# Substitutions in a nanobody against a peanut cystatin domain-containing protein

The target was a cystatin domain-containing protein from Arachis hypogaea.

Target sequence: MATPSTEIIGGWNVIKDLSSPTVTEVAIFAIEKGSTDLKLERVLHGQSQVVSGFQYLLVLSATTGNESNKYLAIVLQPANKESELIFFAPYLI

Starting nanobody, numbered sequentially along the chain: QVQLVESGGGLVQAGGSLRLSCAASGRLPSLFFMGWFRQAPGKEREFVAVVLVGAGFTDYAHSVKGRFTISRDNAKNTVYLQMNSLKPEDTAVYYCAVFELVGGEIKVKYWGQGTQVTVSS

Predicted structure:
């Protein structure tokens, strides 16, 4: 029986331990690469996806001065290369 | 070119429910936000709910959290907004939107035509 097409749907896994060293390191990387003046406050949500390595999607809170705002970050962590910031922006929804 | 087609609006009494649908057609990236905004007469368009297609992350405006649920049907590129416990304050034109993640910004790229939701007391 032949399937006319095969669709690979990205499987994201919700991260249960948002305070783990691994998640914290990825969040700090995203903040430092994506901004000049933000300080990480908390990881509010995270998901990971196994690719050739890992890809992370994080919702972060971060501060500049007295103001705390939310940010979306996507970080690619290749198995044998340095991490790359794929996307970083204020969560201005 | 992407087109968004909303349906499911109407008139409902306070405390009632409605289910909105938004079907997207055209070429979309593998990762994008799709969601809902609303605009009441005399007010600015405001965020209601969003899902990150491809990853399953969802978020809601505070005013609708616990009452509204966004979901999707990946096979059809369709997003649903289940609206429960509706209040007169929810009366608005509801717009489907697709956001793209481009150049370090989350911006709405496509809007639907809008569907009217009217909640009578």
């Amino acid at each position: 029986m032949a399937t006319p097409s095969t669709e690979i749907i990205g499987g994201w896994n919700v991260i249960k331990d948002l305070s783990s060293p691994t998640v914290t390191e990825v969040a700090i990387f995203a903040i430092e690469k994506g901004s000049t003046d933000l300080k990480l406050e908390r990881v509010l949500h995270g998901q990971s996806q196994v690719v050739s390595g890992f890809q992370y999607l994080l919702v972060l809170s971060a501060t500049t001065g007295n103001e705390s705002n939310k940010y979306l970050a996507i970080v690619l962590q290749p198995a044998n290369k340095e991490s790359e910031l794929i996307f970083f922006a204020p969560y201005l929804i | 070119q992407v087109q968004l087609v909303e349906s499911g609006g109407g008139l409902v009494q306070a405390g009632g429910s409605l289910r909105l649908s938004c079907a997207a057609s055209g070429r979309l990236p593998s990762l994008f936000f799709m969601g809902w905004f609303r605009q009441a007469p005399g007010k600015e368009r405001e965020f209601v709910a969003v899902v990150l297609v491809g990853a399953g992350f969802t978020d809601y405006a505070h005013s609708v959290k616990g009452r509204f649920t966004i979901s999707r049907d990946n096979a059809k590129n369709t997003v649903y907004l289940q609206m429960n416990s509706l209040k007169p304050e929810d009366t608005a034109v509801y717009y489907c939107a697709v956001f793209e993640l481009v150049g370090g910004e989350i911006k709405v790229k496509y809007w639907g035509q809008g569907t009217q939701v009217t909640v009578s007391s």

All structures and changes in binding described here were computed predictions, and none was measured.

## Step 1: F57I/L101F

F57I/L101F weakened predicted binding relative to the starting design, which remained the running best. In the binder's CDR2 loop, F57 had rested against target V59 and Y91, while L101 in CDR3 had no consistent partner. The variant could not be placed reliably on the target. Losing the aromatic ring at 57 may have hurt, but either substitution could have been responsible.

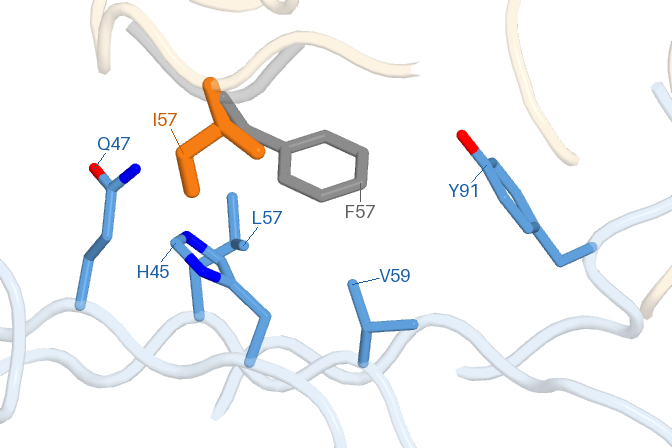
F57I laid onto the earlier pose near target V59 and Y91, with the old side chain gray, the new one orange and target residues blue. Each close-up shows one of several predicted models, with close polar atoms joined by dashes; the text follows the consensus of the predictions, so the two can differ.

## Step 2: F99N/I106S

The CDR3 pair F99N/I106S scored about level with the running best and was not kept. Binder N99 lost the packing that phenylalanine had made against target I93, whereas S106 gained packing against target P90 and a hydrogen bond to its backbone. The nanobody shifted, and its framework residue F47 also left I93. The gains and losses may have roughly cancelled.

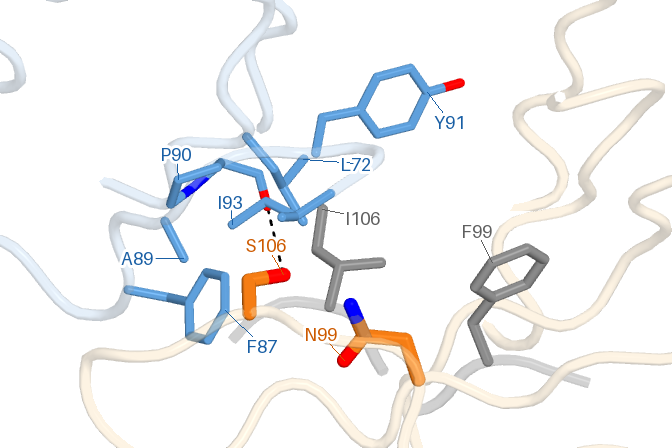
I106S and F99N near target P90, Y91 and I93.

## Step 3: A55G

The predicted effect of A55G was negative, so alanine stayed. This CDR2 residue had lain against target W12, and with glycine the complex had no dependable arrangement. Glycine removes a methyl group and frees the backbone, so the loop probably lost some packing, some order, or both.

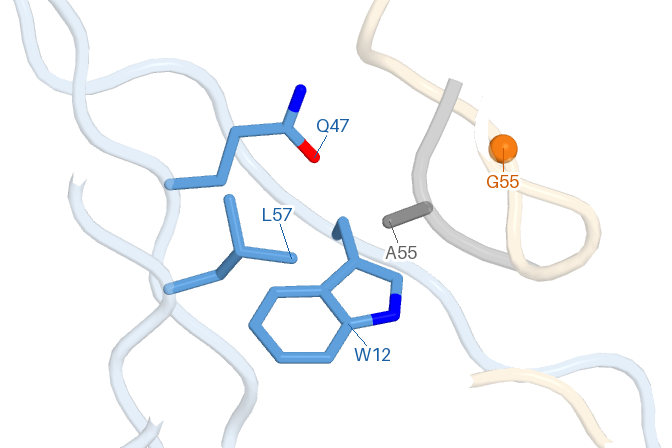
A55G overlaid on the earlier pose, with target W12, Q47 and L57.

## Step 4: L101V

L101V came out behind in the prediction and was dropped. Binder L101 had held no persistent contact with the target, yet valine left the binding geometry uncertain, so the contacts did not explain the result. A shorter side chain that branches next to the backbone may have changed the shape of CDR3.

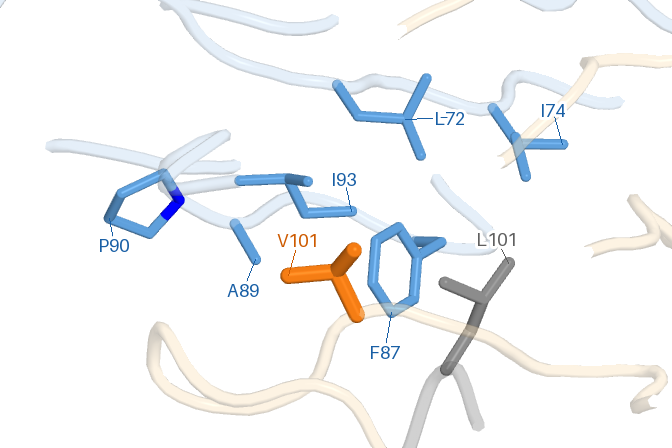
L101V with target L72, I74 and F87.

## Step 5: V102S/G104A

With V102S/G104A, predicted binding was stronger, and the variant became the running best. In CDR3, S102 brushed target F87 where valine had no regular contact. A104 extended glycine's light touch on target P90 to F88 and A89, and binder L31 in CDR1 gained packing against target L57. These small side chains may have seated the loop better along the target strand, although neither was tried alone.

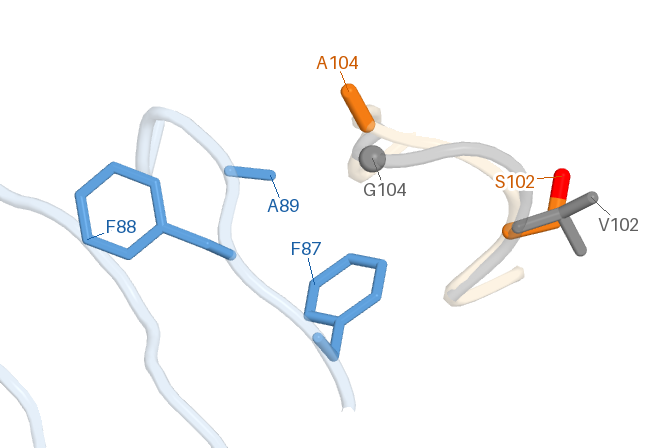
G104A and V102S beside target F87, F88 and A89.

## Step 6: G103Q

G103Q left predicted binding essentially unchanged and was not carried forward. The CDR3 glycine had grazed target F87, whereas glutamine found no lasting partner, and binder L31 lost its packing against target L57. Position 103 appeared to tolerate a longer polar side chain without making use of it.

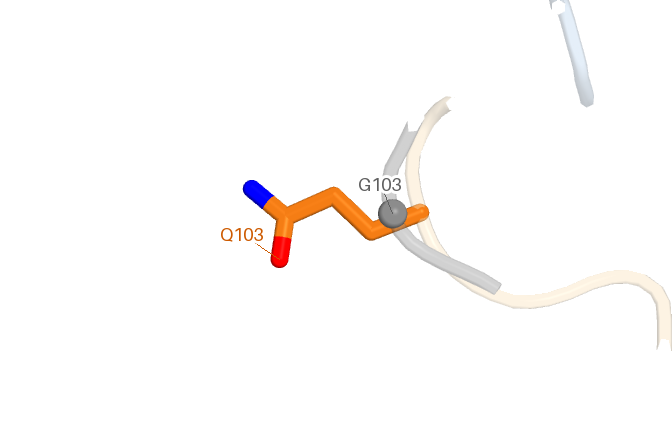
G103Q, with no target residue close enough to be drawn.

## Step 7: A55P

A55P scored above the running best and replaced it. In the preceding model, binder A55 had only skimmed target I9 and Q47. Proline packed against target W12 and L57, and its backbone formed a hydrogen bond with Q47, although binder L31 lost its packing on target L57. The proline ring adds nonpolar surface and restricts the backbone, and both properties plausibly suited a CDR2 position next to a tryptophan. This reading also fitted the loss with glycine.

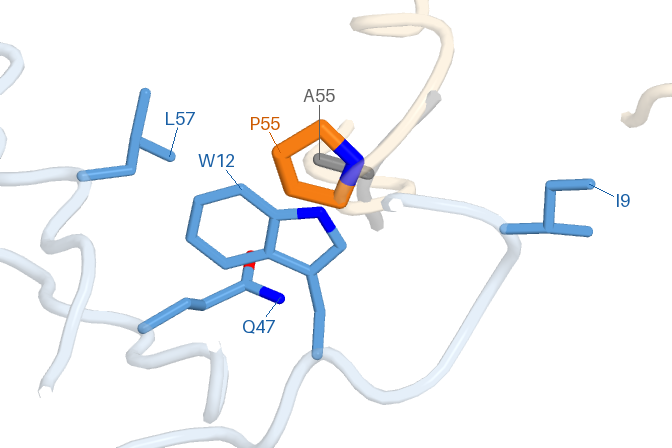
A55P among target I9, W12, Q47 and L57.

## Step 8: V50L/G54P/D59N/S102N

Predicted binding was far weaker after V50L/G54P/D59N/S102N, and the set was discarded. Binder D59 had hydrogen-bonded to target Y91. The other positions had made only glancing contacts: V50 with target Y91 and I93, G54 with W12, and S102 with F87. No convincing complex emerged for the variant. Proline at 54 may have distorted CDR2, or neutral asparagine may have been a poorer partner for the tyrosine hydroxyl, but the causes could not be separated.

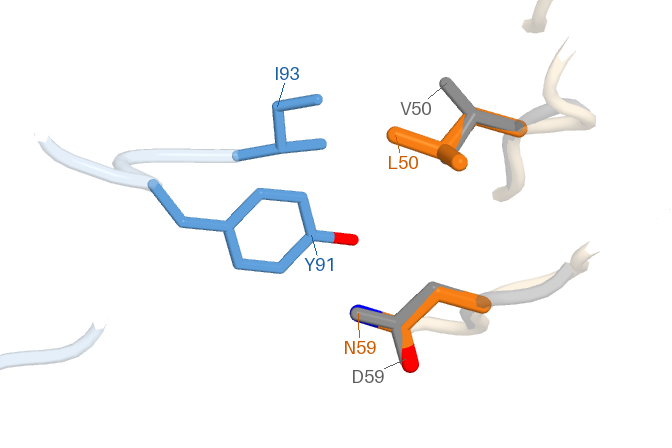
D59N and V50L laid onto the earlier pose beside target Y91 and I93.

## Step 9: F33P/V50I/P55T/F57A

F33P/V50I/P55T/F57A fell far behind in the prediction, leaving the running best in place. Binder F33 in CDR1 had packed against target L72, Y91 and I93, and F57 against H45, V59 and Y91. P55 had engaged target W12, Q47 and L57, while V50 made only light contact. The variant's position was unresolved, plausibly because it gave up so much nonpolar surface, including both phenyl rings beside Y91.

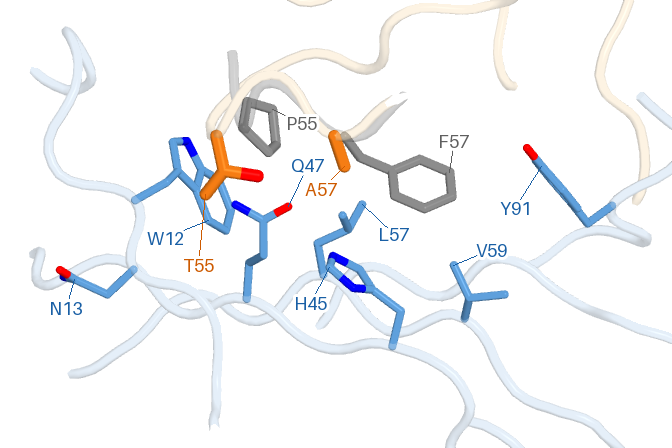
F57A and P55T superimposed on the earlier pose near target W12, H45, V59 and Y91.

## Step 10: F57H/E105Q

F57H/E105Q had a strongly negative predicted effect and was not kept. Histidine preserved a ring at binder position 57 but brought polar atoms to the patch formed by target H45, V59 and Y91. Glutamine removed a CDR3 charge that had sat at the edge of target F87 and A89. The model could not settle on a binding mode, and either change might have contributed.

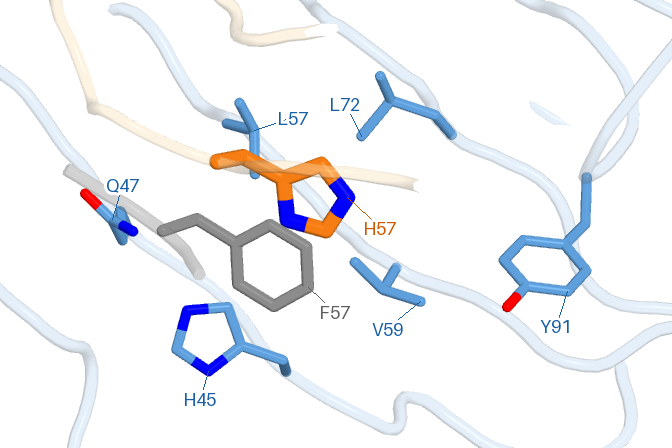
F57H with target H45, V59 and Y91.

## Step 11: P55A/F99L/S102T/G103R

P55A/F99L/S102T/G103R roughly tied in the prediction, so the running best stood. Binder A55 kept the contact with target W12 and the backbone bond to Q47 but no longer packed against target L57. L99 still reached target I93, and T102 and R103 stayed peripheral, near F87. Elsewhere, binder G54 gained a backbone hydrogen bond to target W12, and D59 gained packing against Y91. These additions may have offset the loss of proline.

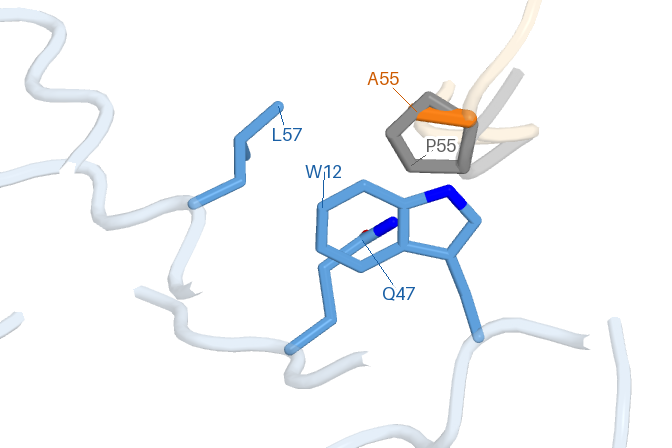
P55A beside target W12, Q47 and L57.

## Step 12: L52F/F99Y/E105G/I106L

L52F/F99Y/E105G/I106L scored far below the running best and was set aside. Binder positions 52, 99 and 105 kept their target partners: L57, I93, and a light touch on F87 and A89, respectively. The visible loss was in CDR3, where I106 had spanned target L72, F87, Y91 and I93, and leucine retained only Y91. This suggested that side-chain shape mattered on this hydrophobic surface, although I106L was not tested separately.

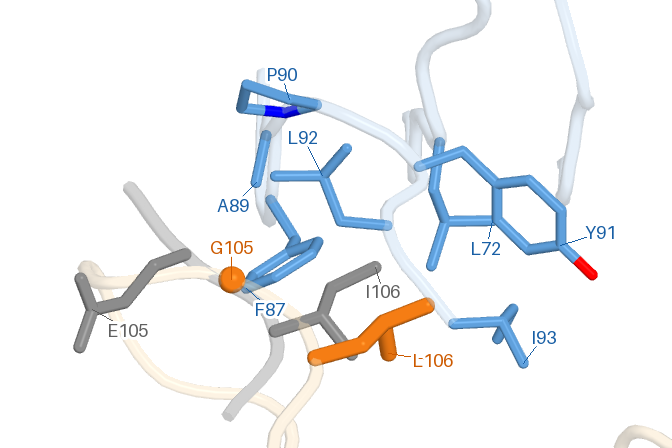
I106L and E105G near target L72, F87, Y91 and I93.

## Step 13: L31I/P55K

L31I/P55K made predicted binding much weaker, and neither substitution was retained. Binder L31 had lightly touched target W12 and I74, while P55 had sat against W12 and L57 and bonded to Q47. The variant had no trustworthy placement. A flexible, charged lysine was probably a poor match for proline's largely nonpolar site, though isoleucine may have shared the blame.

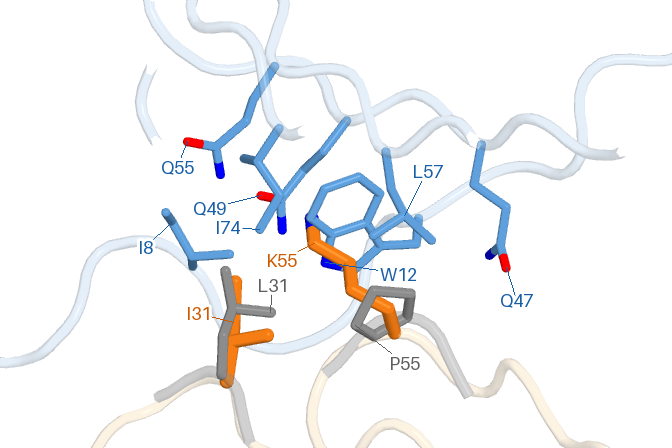
P55K and L31I overlaid on the earlier pose with target W12, Q47, L57 and I74.

## Step 14: G54I/F57S/A104W/I106W

The predicted effect of G54I/F57S/A104W/I106W was large and negative, and the running best was unchanged. Binder G54 and A104, which had just reached target W12 and the F88 to P90 stretch, became bulky. So did I106, already fitted among target L72, F87, Y91 and I93. Serine at 57 removed the ring that had met target H45, V59 and Y91. Crowding and lost packing could both explain why no clear complex formed in the model.

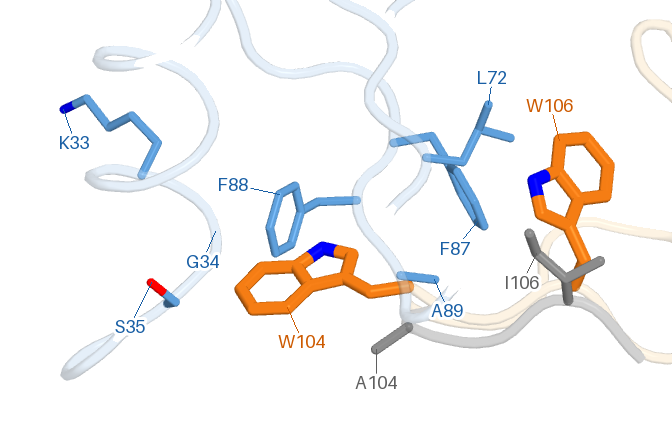
I106W and A104W laid onto the earlier pose near target L72, F87, F88 and A89.

## Step 15: F57L

F57L alone came out far behind in the prediction and was not adopted. The binder's new leucine packed against target L57 in place of H45, V59 and Y91. The losses spread: binder F33 no longer packed against Y91, D59 lost its hydrogen bond to it, and I106 left target L72, although L31 gained W12. In this background, the phenyl ring appeared to support the surrounding contacts with Y91.

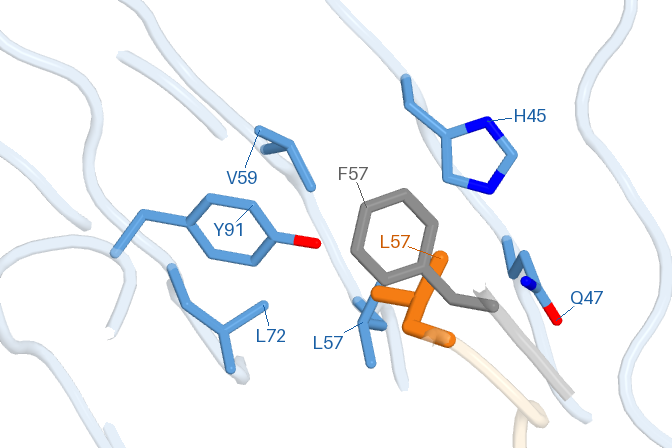
F57L among target H45, L57, V59 and Y91.

## Step 16: L31V/F57L/D59E/F99L

L31V/F57L/D59E/F99L strengthened predicted binding and became the running best. Binder V31 packed against target W12, which leucine had only grazed. E59 kept the hydrogen bond to target Y91 and added packing against Y91 and I93. Meanwhile, binder L57 retained only H45 from phenylalanine's partners, L99 lost its hold on I93, and F33 left L72.

The substitution that had been so costly alone was therefore acceptable in this company. Glutamate is one methylene longer than aspartate and may have secured Y91 without help from the phenyl ring, but no variant isolated that effect.

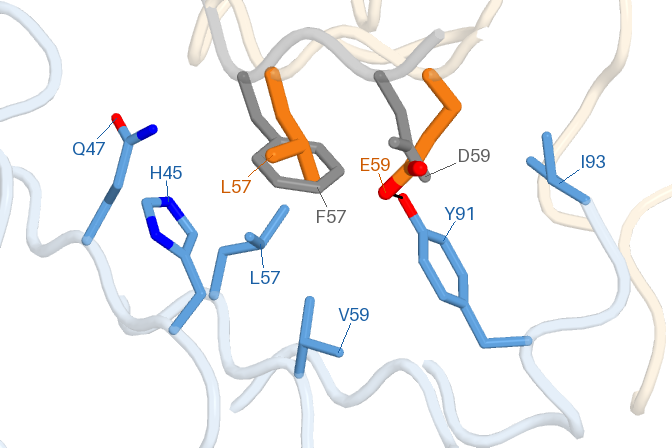
F57L and D59E with target H45, Y91 and I93.

## Step 17: V53M/E105D/V108P/K109D

V53M/E105D/V108P/K109D came out ahead in the prediction, and all four substitutions were carried forward. Binder positions 53 in CDR2 and 108 and 109 in CDR3 had no stable target contact before or after. D105 skimmed target F87 and A89, as glutamate had. The only gain was binder V31 packing against target I74, so direct contacts explained little. An indirect effect on loop shape or charge was possible.

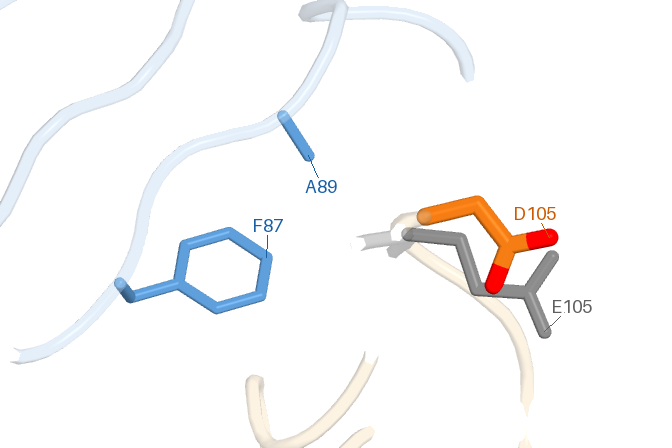
E105D beside target F87 and A89.

## Step 18: L57F/E59F/L101F/S102G

L57F/E59F/L101F/S102G scored far below the running best and was discarded. Binder L57 had by now packed against target H45 and L57, and L101 against L72 and F87, with S102 lightly touching F87. Phenylalanine at 59 could not supply glutamate's hydrogen bond to target Y91, and the added rings may have crowded the interface. The variant could not be positioned with confidence, despite the return of F57.

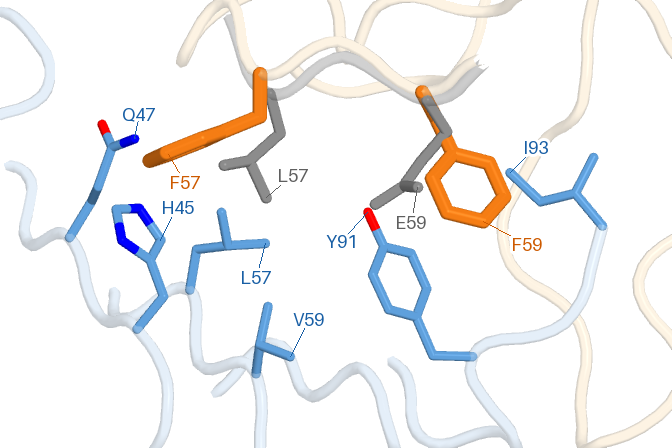
E59F and L57F superimposed on the earlier pose near target H45, Y91 and I93.

## The final design and what the target favored

The best design overall came from step 17, with predicted binding far stronger than at the start and a confidently modelled interface. It carried L31V/V53M/A55P/F57L/D59E/F99L/V102S/G104A/E105D/V108P/K109D.

Final sequence: QVQLVESGGGLVQAGGSLRLSCAASGRLPSVFFMGWFRQAPGKEREFVAVVLMGPGLTEYAHSVKGRFTISRDNAKNTVYLQMNSLKPEDTAVYYCAVLELSGADIKPDYWGQGTQVTVSS

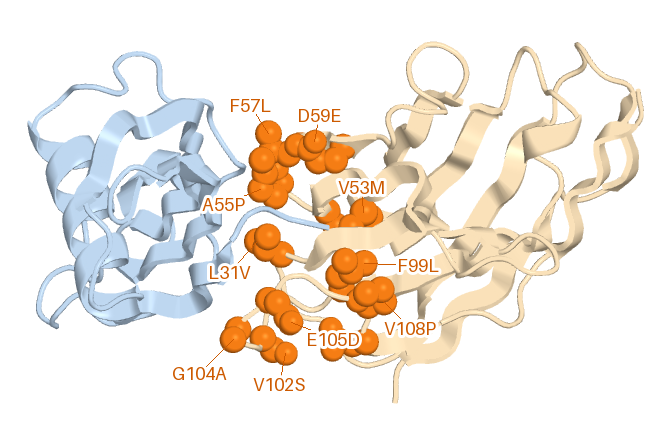
The whole final complex, with the target pale blue, the binder pale orange and side chains that differ from the start as orange spheres.

The predictions favored nonpolar side chains fitted across the target's strands and adjoining loops. Binder F33 and I106 covered target L72, Y91 and I93, with I106 also reaching F87. L101 added packing against L72 and F87, and framework F47 against I93. Binder V31 met target W12 and I74, while binder L52 and L57 both met target L57, the latter also reaching H45.

At binder position 55, the predictions favored a compact, rigid proline against target W12 and L57, with a backbone hydrogen bond to Q47. At 59, they favored an acidic side chain bonded to target Y91. Position 57 depended on its neighbors: phenylalanine suited the D59 background, and leucine succeeded only when introduced with V31, E59 and L99. Small serine and alanine at 102 and 104 together suited the edge along target F87 to P90.

The clearest substitutions to avoid were glycine at 55, valine at 101 and an unaccompanied leucine at 57. With less certainty, because they came in combinations, the predictions also disfavored polar residues at 55 or 57, replacement of G54, loss of the acid at 59, phenylalanine at 101, and leucine or tryptophan at 106.